# Nanobody edits against a Micromonosporaceae peptidase domain protein

## The starting design and how it sat

The starting design was a 114-residue nanobody (VHH) modelled against a Peptidase S24/S26A/S26B/S26C domain-containing protein from Micromonosporaceae. All structures and binding effects here are computed estimates that only experiments could confirm. Residues are numbered sequentially along each chain, without an antibody numbering scheme.

Target sequence: MTIPADQDPDDELALPEALVGHGTLFALTVRGDSMIGAAIRDGDIVVVRRQQTADSGDIVAALVDGETTVAGYRVRDGRAELVPRNPAYDAIPGEGAEILGKVVSVVRRI

Starting nanobody sequence: QVQLQESGGGLVQAGGSLRLSCAASGSLSRIYTMGWYRQAPGKQREFVAISAGKLRIYAGSVKGRFTISRDNAKNTVYLQMNSLEPEDTAVYYCNVAQSGVEYWGQGTQVTVSA

Computed backbone of the complex, before any changes:
């Protein structure tokens, strides 16, 4: 599917205020298939609300070893883990990971 | 490390238009998000619009009246504000987010008179 160069009506959306709150937003392009179990595919754009903490069950953007990663967030036995939503991938220890924010929307161009 | 300079604010009558600009300079990464937020007196800052790549996201209250655009060669984001109403009166702030860090401009006042 070819997307026009400068302006594309399919690239515009509105977010409800309840989803955004009073925080700030940024967006990331997903690379790879580690989140397909959450219906997030290679090339999708995730919209992230900037925050430094997360609850168990959230999908987060996090900085791990200098790389930005999108993963599920889980606390087990008092330890945080980053959990890909794909059985082919292992959970990543949360120590040393920096939470960049919570994923609040996923945008896919069809 | 990133400096932001807003311009284009001012006084306008209801129904009028203004165009805000925000030029970014300094240590910009290849991929960053630019956007606009606003704060009216006595209220919390609220989201207006962001531009990330070709994606444009708006607050529901401004969709259809405001248009965000971006000139990547100039590291500049614009907010075209049409059909302005007194409720749009606020200080408008430019924001850049990159690599878990965000930067803010000083703000530009927009005042819409009845």
């Amino acid at each position: 599917m070819t997307i026009p160069a400068d302006q594309d009506p399919d690239d515009e959306l509105a977010l409800p205020e309840a989803l955004v709150g009073h925080g700030t937003l940024f967006a990331l392009t997903v690379r790879g298939d580690s989140m397909i179990g959450a219906a997030i595919r290679d090339g999708d754009i995730v919209v992230v609300r900037r925050q430094q903490t997360a609850d168990s069950g959230d999908i987060v953007a996090a900085l791990v070893d200098g790389e930005t990663t999108v993963a599920g967030y889980r606390v087990r036995d008092g330890r945080a883990e980053l959990v890909p939503r794909n059985p082919a991938y292992d959970a990543i220890p949360g120590e040393g990971a920096e939470i960049l924010g919570k994923v609040v929307s996923v945008v896919r161009r069809i | 490390q990133v400096q932001l300079q807003e311009s284009g604010g001012g006084l306008v009558q209801a129904g009028g238009s203004l165009r805000l600009s925000c030029a970014a300079s300094g240590s910009l990464s290849r991929i960053y998000t630019m956007g606009w937020y606003r704060q009216a007196p006595g209220k919390q800052r609220e989201f207006v619009a962001i531009s990330a790549g070709k994606l444009r996201i708006y607050a529901g209250s401004v969709k259809g009246r405001f248009t965000i655009s971006r000139d990547n060669a100039k590291n500049t984001v614009y907010l075209q504000m049409n059909s302005l109403e007194p409720e749009d009166t606020a200080v408008y702030y430019c924001n850049v987010a990159q690599s878990g860090v965000e930067y803010w401009g000083q703000g530009t006042q927009v005042t819409v008179s009845a």

The nanobody's CDR2 lay along the target strand running from Asp11 to Leu15, with Arg56 and Tyr58 pairing with it through backbone hydrogen bonds. Beside them, the binder's Leu55 and Ile57 covered a hydrophobic patch that included target Leu13, Ile45, Val47 and Val107.

A second target stretch, Thr24 to Ala27, met CDR1 Thr33, CDR2 Ile50, CDR3 Ala97 and framework Tyr37 and Phe47. At the edge, CDR3 Glu102 formed a salt bridge with target Arg50. Each variant was made from the working design, the best one up to that point, and compared with it.

## CDR2 and the contacts around target Phe26

I50H with R56A was predicted to weaken binding sharply. The binder's Ile50 had rested on target Leu25, and Arg56 on target Glu12. No reliable pose emerged, so it is only an inference that a polar ring suited the leucine poorly or that alanine left too little side chain against the glutamate.

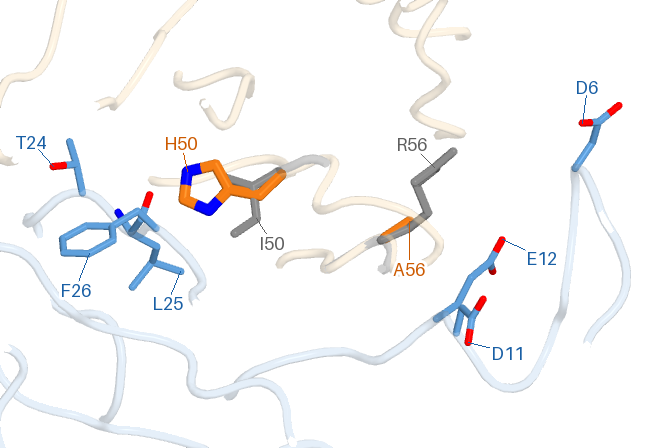
R56A and I50H laid onto the earlier pose near target Glu12 and Leu25, with old side chains gray, new ones orange and target residues blue. Each close-up shows one of several predicted models, with close polar atoms joined by dashes; a bond that most other predictions lack is treated as absent in the text.

L55Y, A97V and E102D together were computed to be highly unfavorable. They altered the binder's contacts with the hydrophobic patch, target Phe26 and target Arg50 all at once. The model could not place this variant with confidence, which left the cause unresolved.

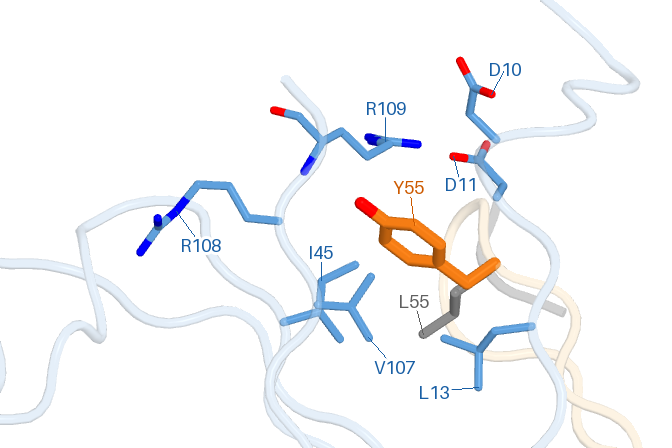
L55Y laid onto the earlier pose among target Asp11, Ile45, Val107 and Arg109.

G53P with A97V was predicted to strengthen binding. In CDR2, Gly53 had made no lasting contact, while proline grazed target Ile45 and may have stiffened the loop. In CDR3, valine met target Phe26 as alanine had, offering the ring more hydrophobic surface. Both edits entered the working design, with their separate contributions unknown.

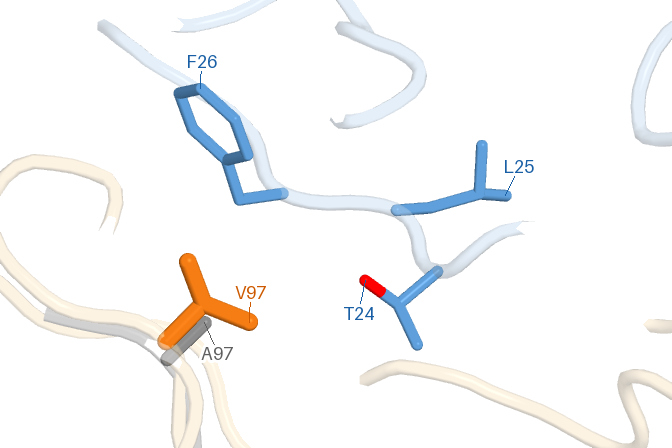
A97V beside target Thr24, Leu25 and Phe26.

The combination of I31N, A52F and E102D was predicted to be beneficial. CDR1 position 31 stayed clear of the target. CDR2 Phe52 reached target Ala27, Leu28 and Ile45, where alanine had only skimmed the surface. The shorter Asp102 kept the salt bridge to target Arg50 and the hydrogen bond to target Thr24, and now also nestled against that threonine. Either closer fit could have helped, and all three edits were carried forward.

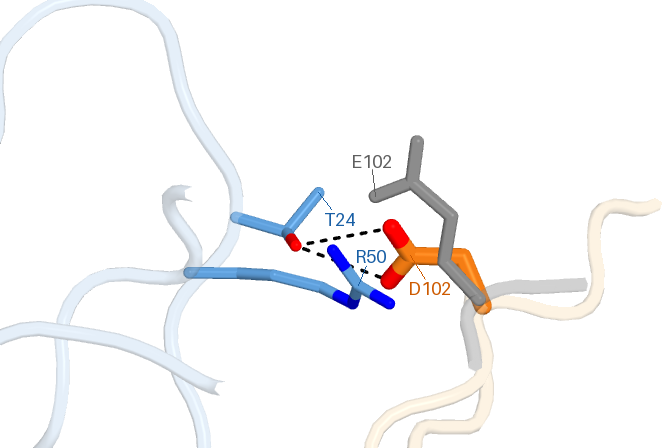
E102D with target Thr24 and Arg50.

## The hydrophobic patch and the paired strand

L55Y with I57Y was strongly disfavored by the calculation. The binder's Tyr55 touched the same residues as leucine, and Tyr57 added target Val107 to its partners, while Arg56 lost its packing against target Asp10. The contacts did not explain so large a loss, though two new rings near Phe52 may have crowded the patch.

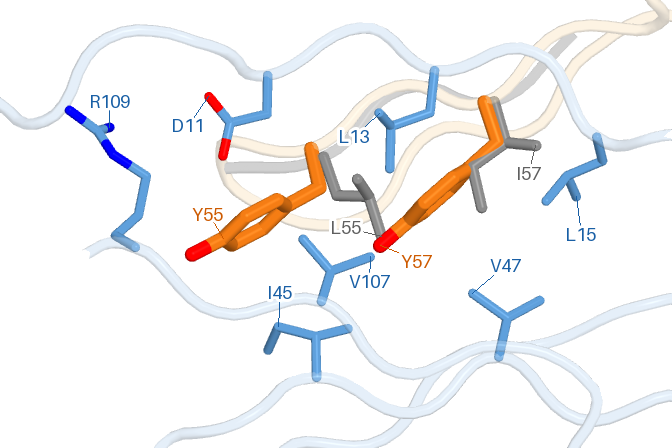
L55Y and I57Y over target Leu13, Leu15, Ile45, Val47 and Val107.

Pairing L55F with D102N was predicted to weaken binding. The binder's Phe55 no longer reached target Val107. Asn102 still hydrogen-bonded to target Thr24 but, being neutral, could not form the salt bridge to target Arg50. The binder's Arg56 also lost a salt bridge to target Glu12, so weaker charge pairing was a plausible contributor.

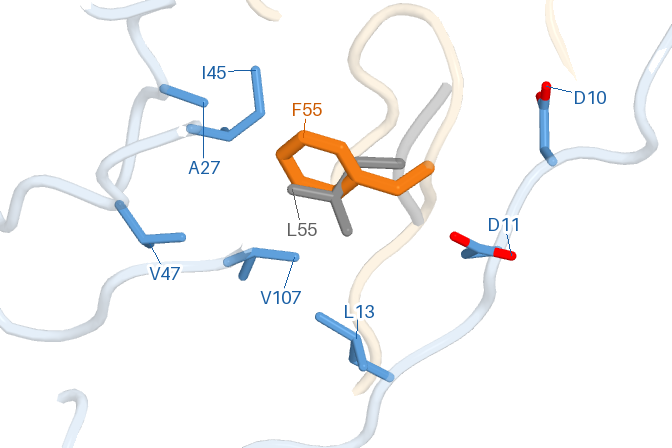
L55F near target Asp11, Ile45 and Val107.

T33I with F52A was predicted to be severely deleterious. The binder's Thr33 had touched target Phe26 and hydrogen-bonded to the backbone of target Ala27, a bond that an isoleucine side chain cannot make. Alanine also removed the ring at binder position 52. With no dependable pose, neither loss could be singled out.

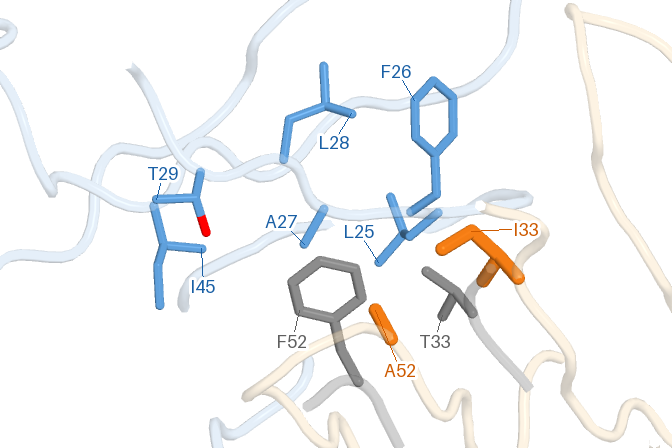
T33I and F52A beside target Phe26, Ala27, Leu28 and Ile45.

Y58D with D102E was computed to be very unfavorable. The nanobody shifted along the target strand: Asp58 made backbone bonds with target Glu17, where tyrosine had paired with Leu13 and Leu15. Glu102 kept its salt bridge but left target Thr24, and framework Gln44 left target His22. Placing an acid where tyrosine had covered target Glu12 may have prompted the slip.

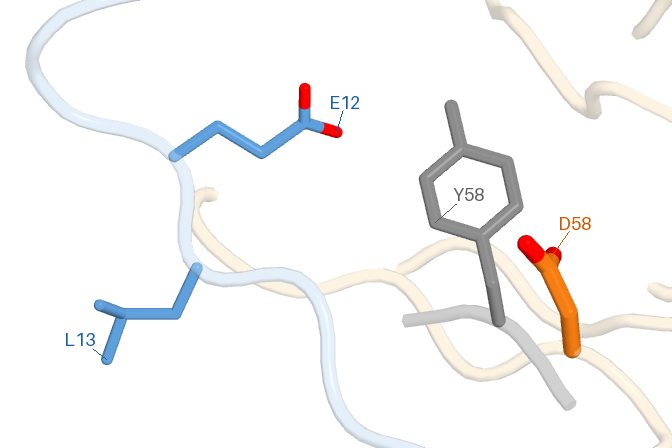
Y58D with target Glu12 and Leu13.

F52Y, R56Q and N95R were together predicted to weaken binding greatly, and no trustworthy pose was found. Tyrosine added a hydroxyl at a largely nonpolar contact, and glutamine removed the charge that had paired binder Arg56 with target Asp10 and Glu12. Arginine put a long, charged side chain where CDR3 Asn95 had just brushed target Thr24. Any of these could have mattered.

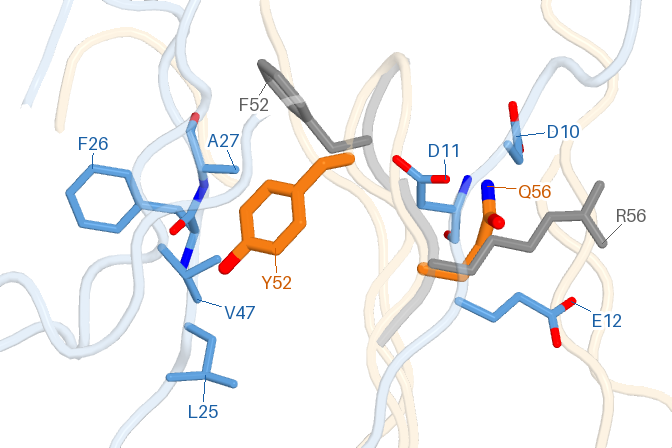
F52Y and R56Q laid onto the earlier pose near target Asp10, Glu12 and Ala27.

The calculation heavily disfavored T33L, F52I and L55E as a set. Leucine gave up the hydroxyl of binder Thr33, and isoleucine replaced the ring that had reached target Leu28. Glutamate brought negative charge to target Asp11 and the hydrophobic patch, a likely mismatch, although the pose was too uncertain to check this.

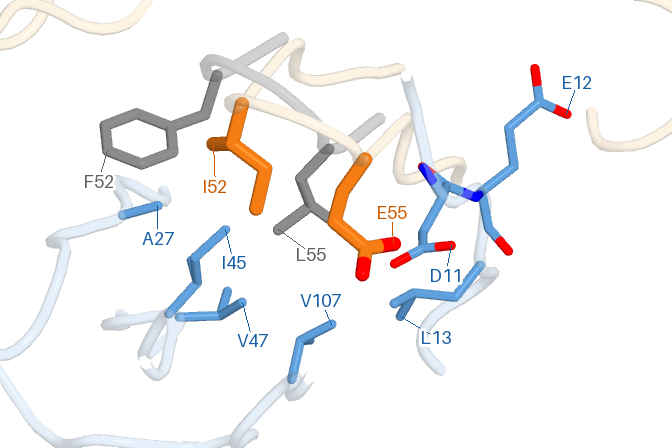
L55E and F52I laid onto the earlier pose near target Asp11, Ala27, Ile45 and Val107.

I50L with Y58N was predicted to be deleterious. The binder's Leu50 still met target Leu25. Asn58 preserved the strand pairing and touched target Ala14, but exchanged ring packing on target Glu12 for a hydrogen bond, while binder Arg56 lost its packing and salt bridge there. The new bond may have been poor compensation for these losses.

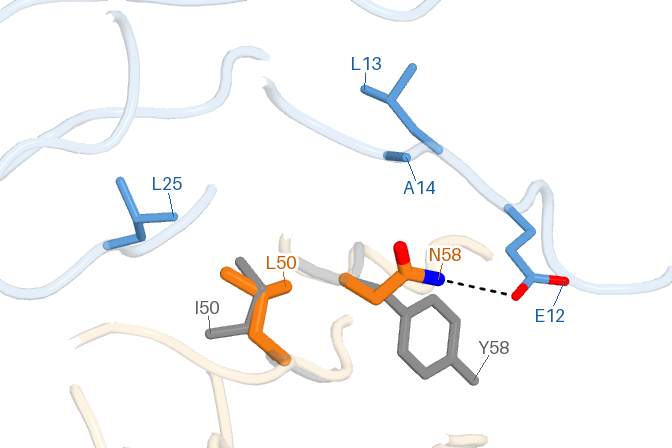
Y58N and I50L with target Glu12, Leu13, Ala14 and Leu25.

## The CDR2 turn and the CDR3 edge

F52S, K54G and D102E in combination were computed to be unfavorable. The binder's Ser52 made only a glancing contact with target Ala27. Gly54 kept lysine's backbone bond to target Asp11 and added one to Asp10, while Glu102 held its polar contacts but no longer packed against target Thr24. Reduced packing with no replacement may have outweighed the extra bond.

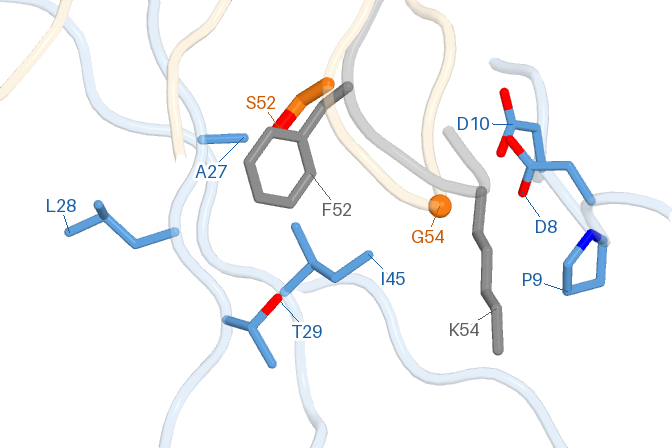
K54G and F52S near target Asp10, Ala27, Leu28 and Ile45.

A variant carrying F52D, K54R and V97F was predicted to weaken binding substantially. The binder's Asp52 retained only target Ala27, and Arg54 lost the backbone bond to target Asp11 and approached the like-charged target Arg109. Phe97 spread from target Phe26 to Arg50 and Leu100, but binder Gly100 and Asp102 lost their hydrogen bonds to target Arg50 and Thr24, respectively. The larger ring may have displaced its CDR3 neighbors.

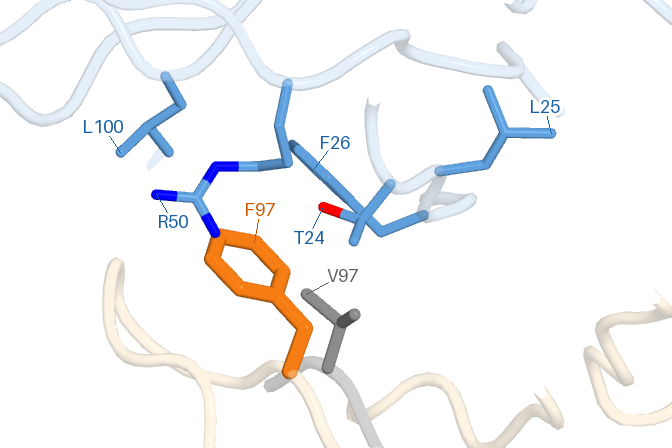
V97F among target Thr24, Phe26, Arg50 and Leu100.

F52A with L55Y was favored by the calculation. Alanine surrendered most of the contacts at binder position 52, but Tyr55 kept leucine's partners, added target Leu13 and hydrogen-bonded to the backbone of target Arg109. The binder's Pro53 settled against target Ile45, while Ile57 left target Val47. Both edits joined the working design.

Tyr55 had earlier appeared in two strongly disfavored variants, one with Phe52 and Tyr57, the other with Ala52 but without Pro53. Its value therefore seemed to depend on its surroundings, perhaps requiring both room and a suitably shaped turn.

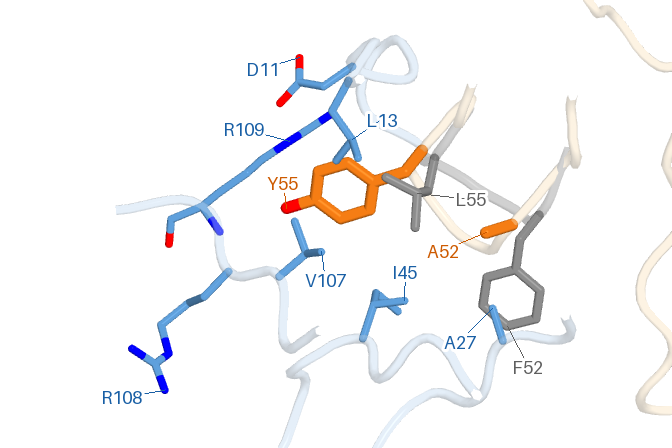
L55Y and F52A with target Leu13, Ala27, Ile45, Val107 and Arg109.

Y58I with D102Y was predicted to be highly deleterious. The binder's Ile58 maintained the strand pairing and touched target Glu12 and Ala14. Tyr102 lay against target Thr24, Phe26 and Arg50 but made neither of aspartate's polar bonds, and binder Gly100 also let go of Arg50. Added packing apparently could not replace that polar network, though the loss of the ring at 58 may have contributed.

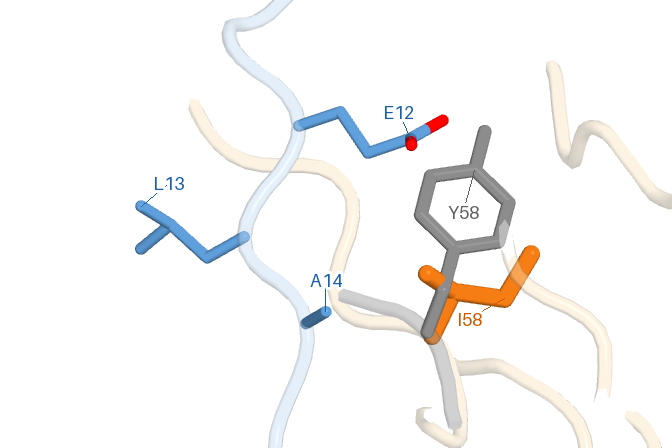
Y58I beside target Glu12, Leu13 and Ala14.

## The side chains along CDR2 and their neighbors

R56L with G100S was predicted to weaken binding. The binder's Leu56 preserved arginine's backbone bonds and packing but lost the salt bridge to target Glu12. CDR3 Ser100 kept the backbone bond to target Arg50 and gained a hydrogen bond to target Glu98. Losing positive charge beside an acidic strand was the more evident cost.

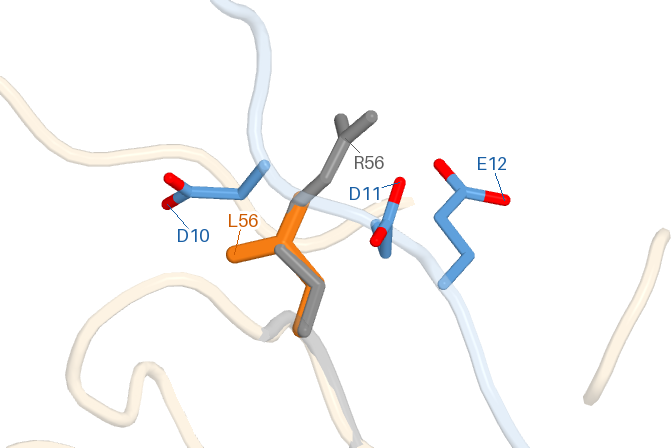
R56L against target Asp10, Asp11 and Glu12.

The calculation disfavored Y55L with S99D. Returning to leucine removed the contact with target Leu13 and the bond to target Arg109, and binder Pro53 left target Ile45, although Ile57 regained target Val47. CDR3 Ser99 had scarcely reached target Leu100, and aspartate made no stable contact. This supported a role for Tyr55 without isolating it.

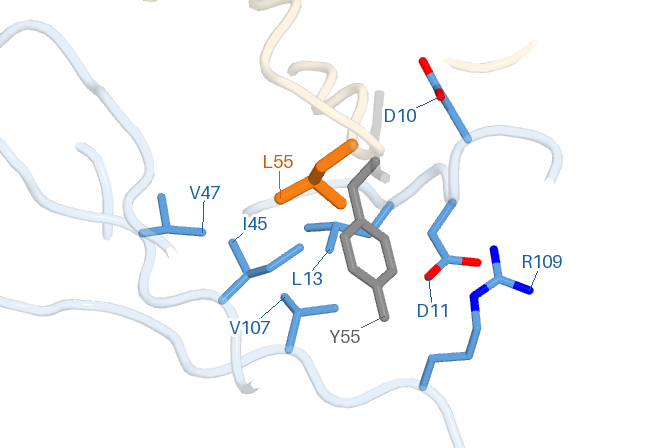
Y55L among target Leu13, Ile45, Val107 and Arg109.

R56H, I57Y and G100V together were computed to be strongly unfavorable. The binder's His56 kept the strand pairing but lost target Asp10 and the salt bridge to Glu12. Tyr57 extended to target Val47 and Val107, and Val100 touched target Leu100, while binder Pro53 came away from target Ile45. Lost charge pairing and crowding by Tyr57 were both plausible causes.

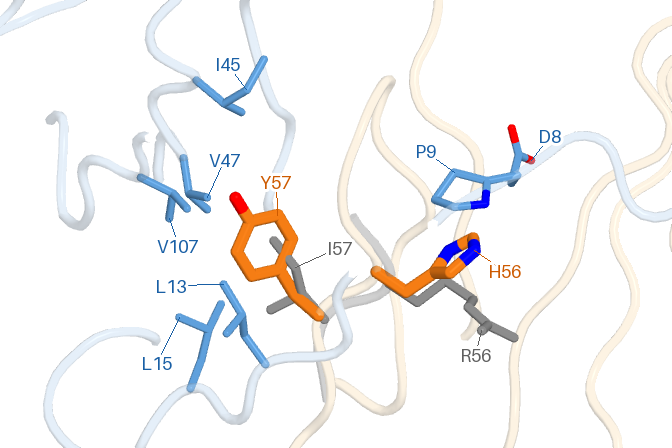
R56H and I57Y near target Leu13, Leu15, Val47 and Val107.

T33M, R56F and Y58F were jointly predicted to weaken binding by a wide margin. They removed the binder's Thr33 hydroxyl near target Ala27, along with the Arg56 charge and Tyr58 hydroxyl near target Glu12. The model found no convincing placement, so the blame could not be apportioned.

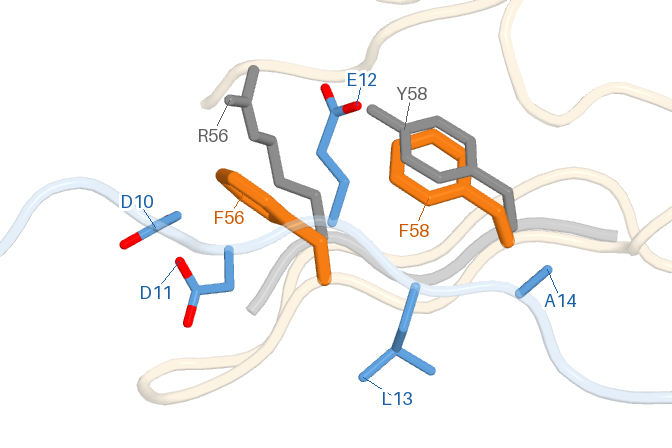
R56F and Y58F laid onto the earlier pose along target Asp10 to Ala14.

## What the predictions favor on this target

The best design overall came from the F52A and L55Y variant and differed from the start by I31N, G53P, L55Y, A97V and E102D. It had a confidently modelled interface and was predicted to bind far better than the starting nanobody.

Final nanobody sequence: QVQLQESGGGLVQAGGSLRLSCAASGSLSRNYTMGWYRQAPGKQREFVAISAPKYRIYAGSVKGRFTISRDNAKNTVYLQMNSLEPEDTAVYYCNVVQSGVDYWGQGTQVTVSA

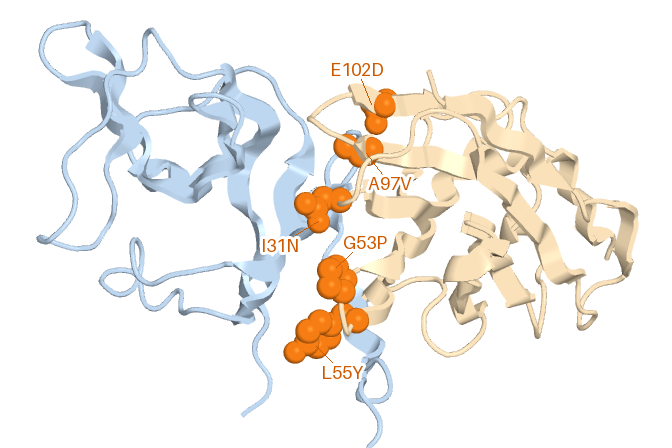
The final complex, with the target pale blue, the binder pale orange and side chains that differ from the start as orange spheres.

Every variant combined edits, so preferences at single positions remain inferences. The predictions favored a CDR2 paired backbone to backbone with target Asp11 to Leu15, with a positive Arg56 and an aromatic Tyr58 facing target Glu12. Over the hydrophobic patch they favored Tyr55, able to both pack and hydrogen-bond, accompanied by a small Ala52, Pro53 and an aliphatic Ile57.

Along target Thr24 to Ala27, they favored the small hydroxyl-bearing Thr33 and the compact hydrophobic Ile50 and Val97, supported by unedited framework Tyr37, Phe47 and Trp104. At target Arg50, they favored an acid at binder position 102, with aspartate also fitting against target Thr24.

The changes to avoid, on these predictions, were nonpolar replacements for Thr33, acids at binder positions 52, 55 or 58, bulky rings at 57 or 97, and loss of charge at 56 or 102. Extra packing repeatedly failed to help when salt bridges or hydrogen bonds were lost along with it.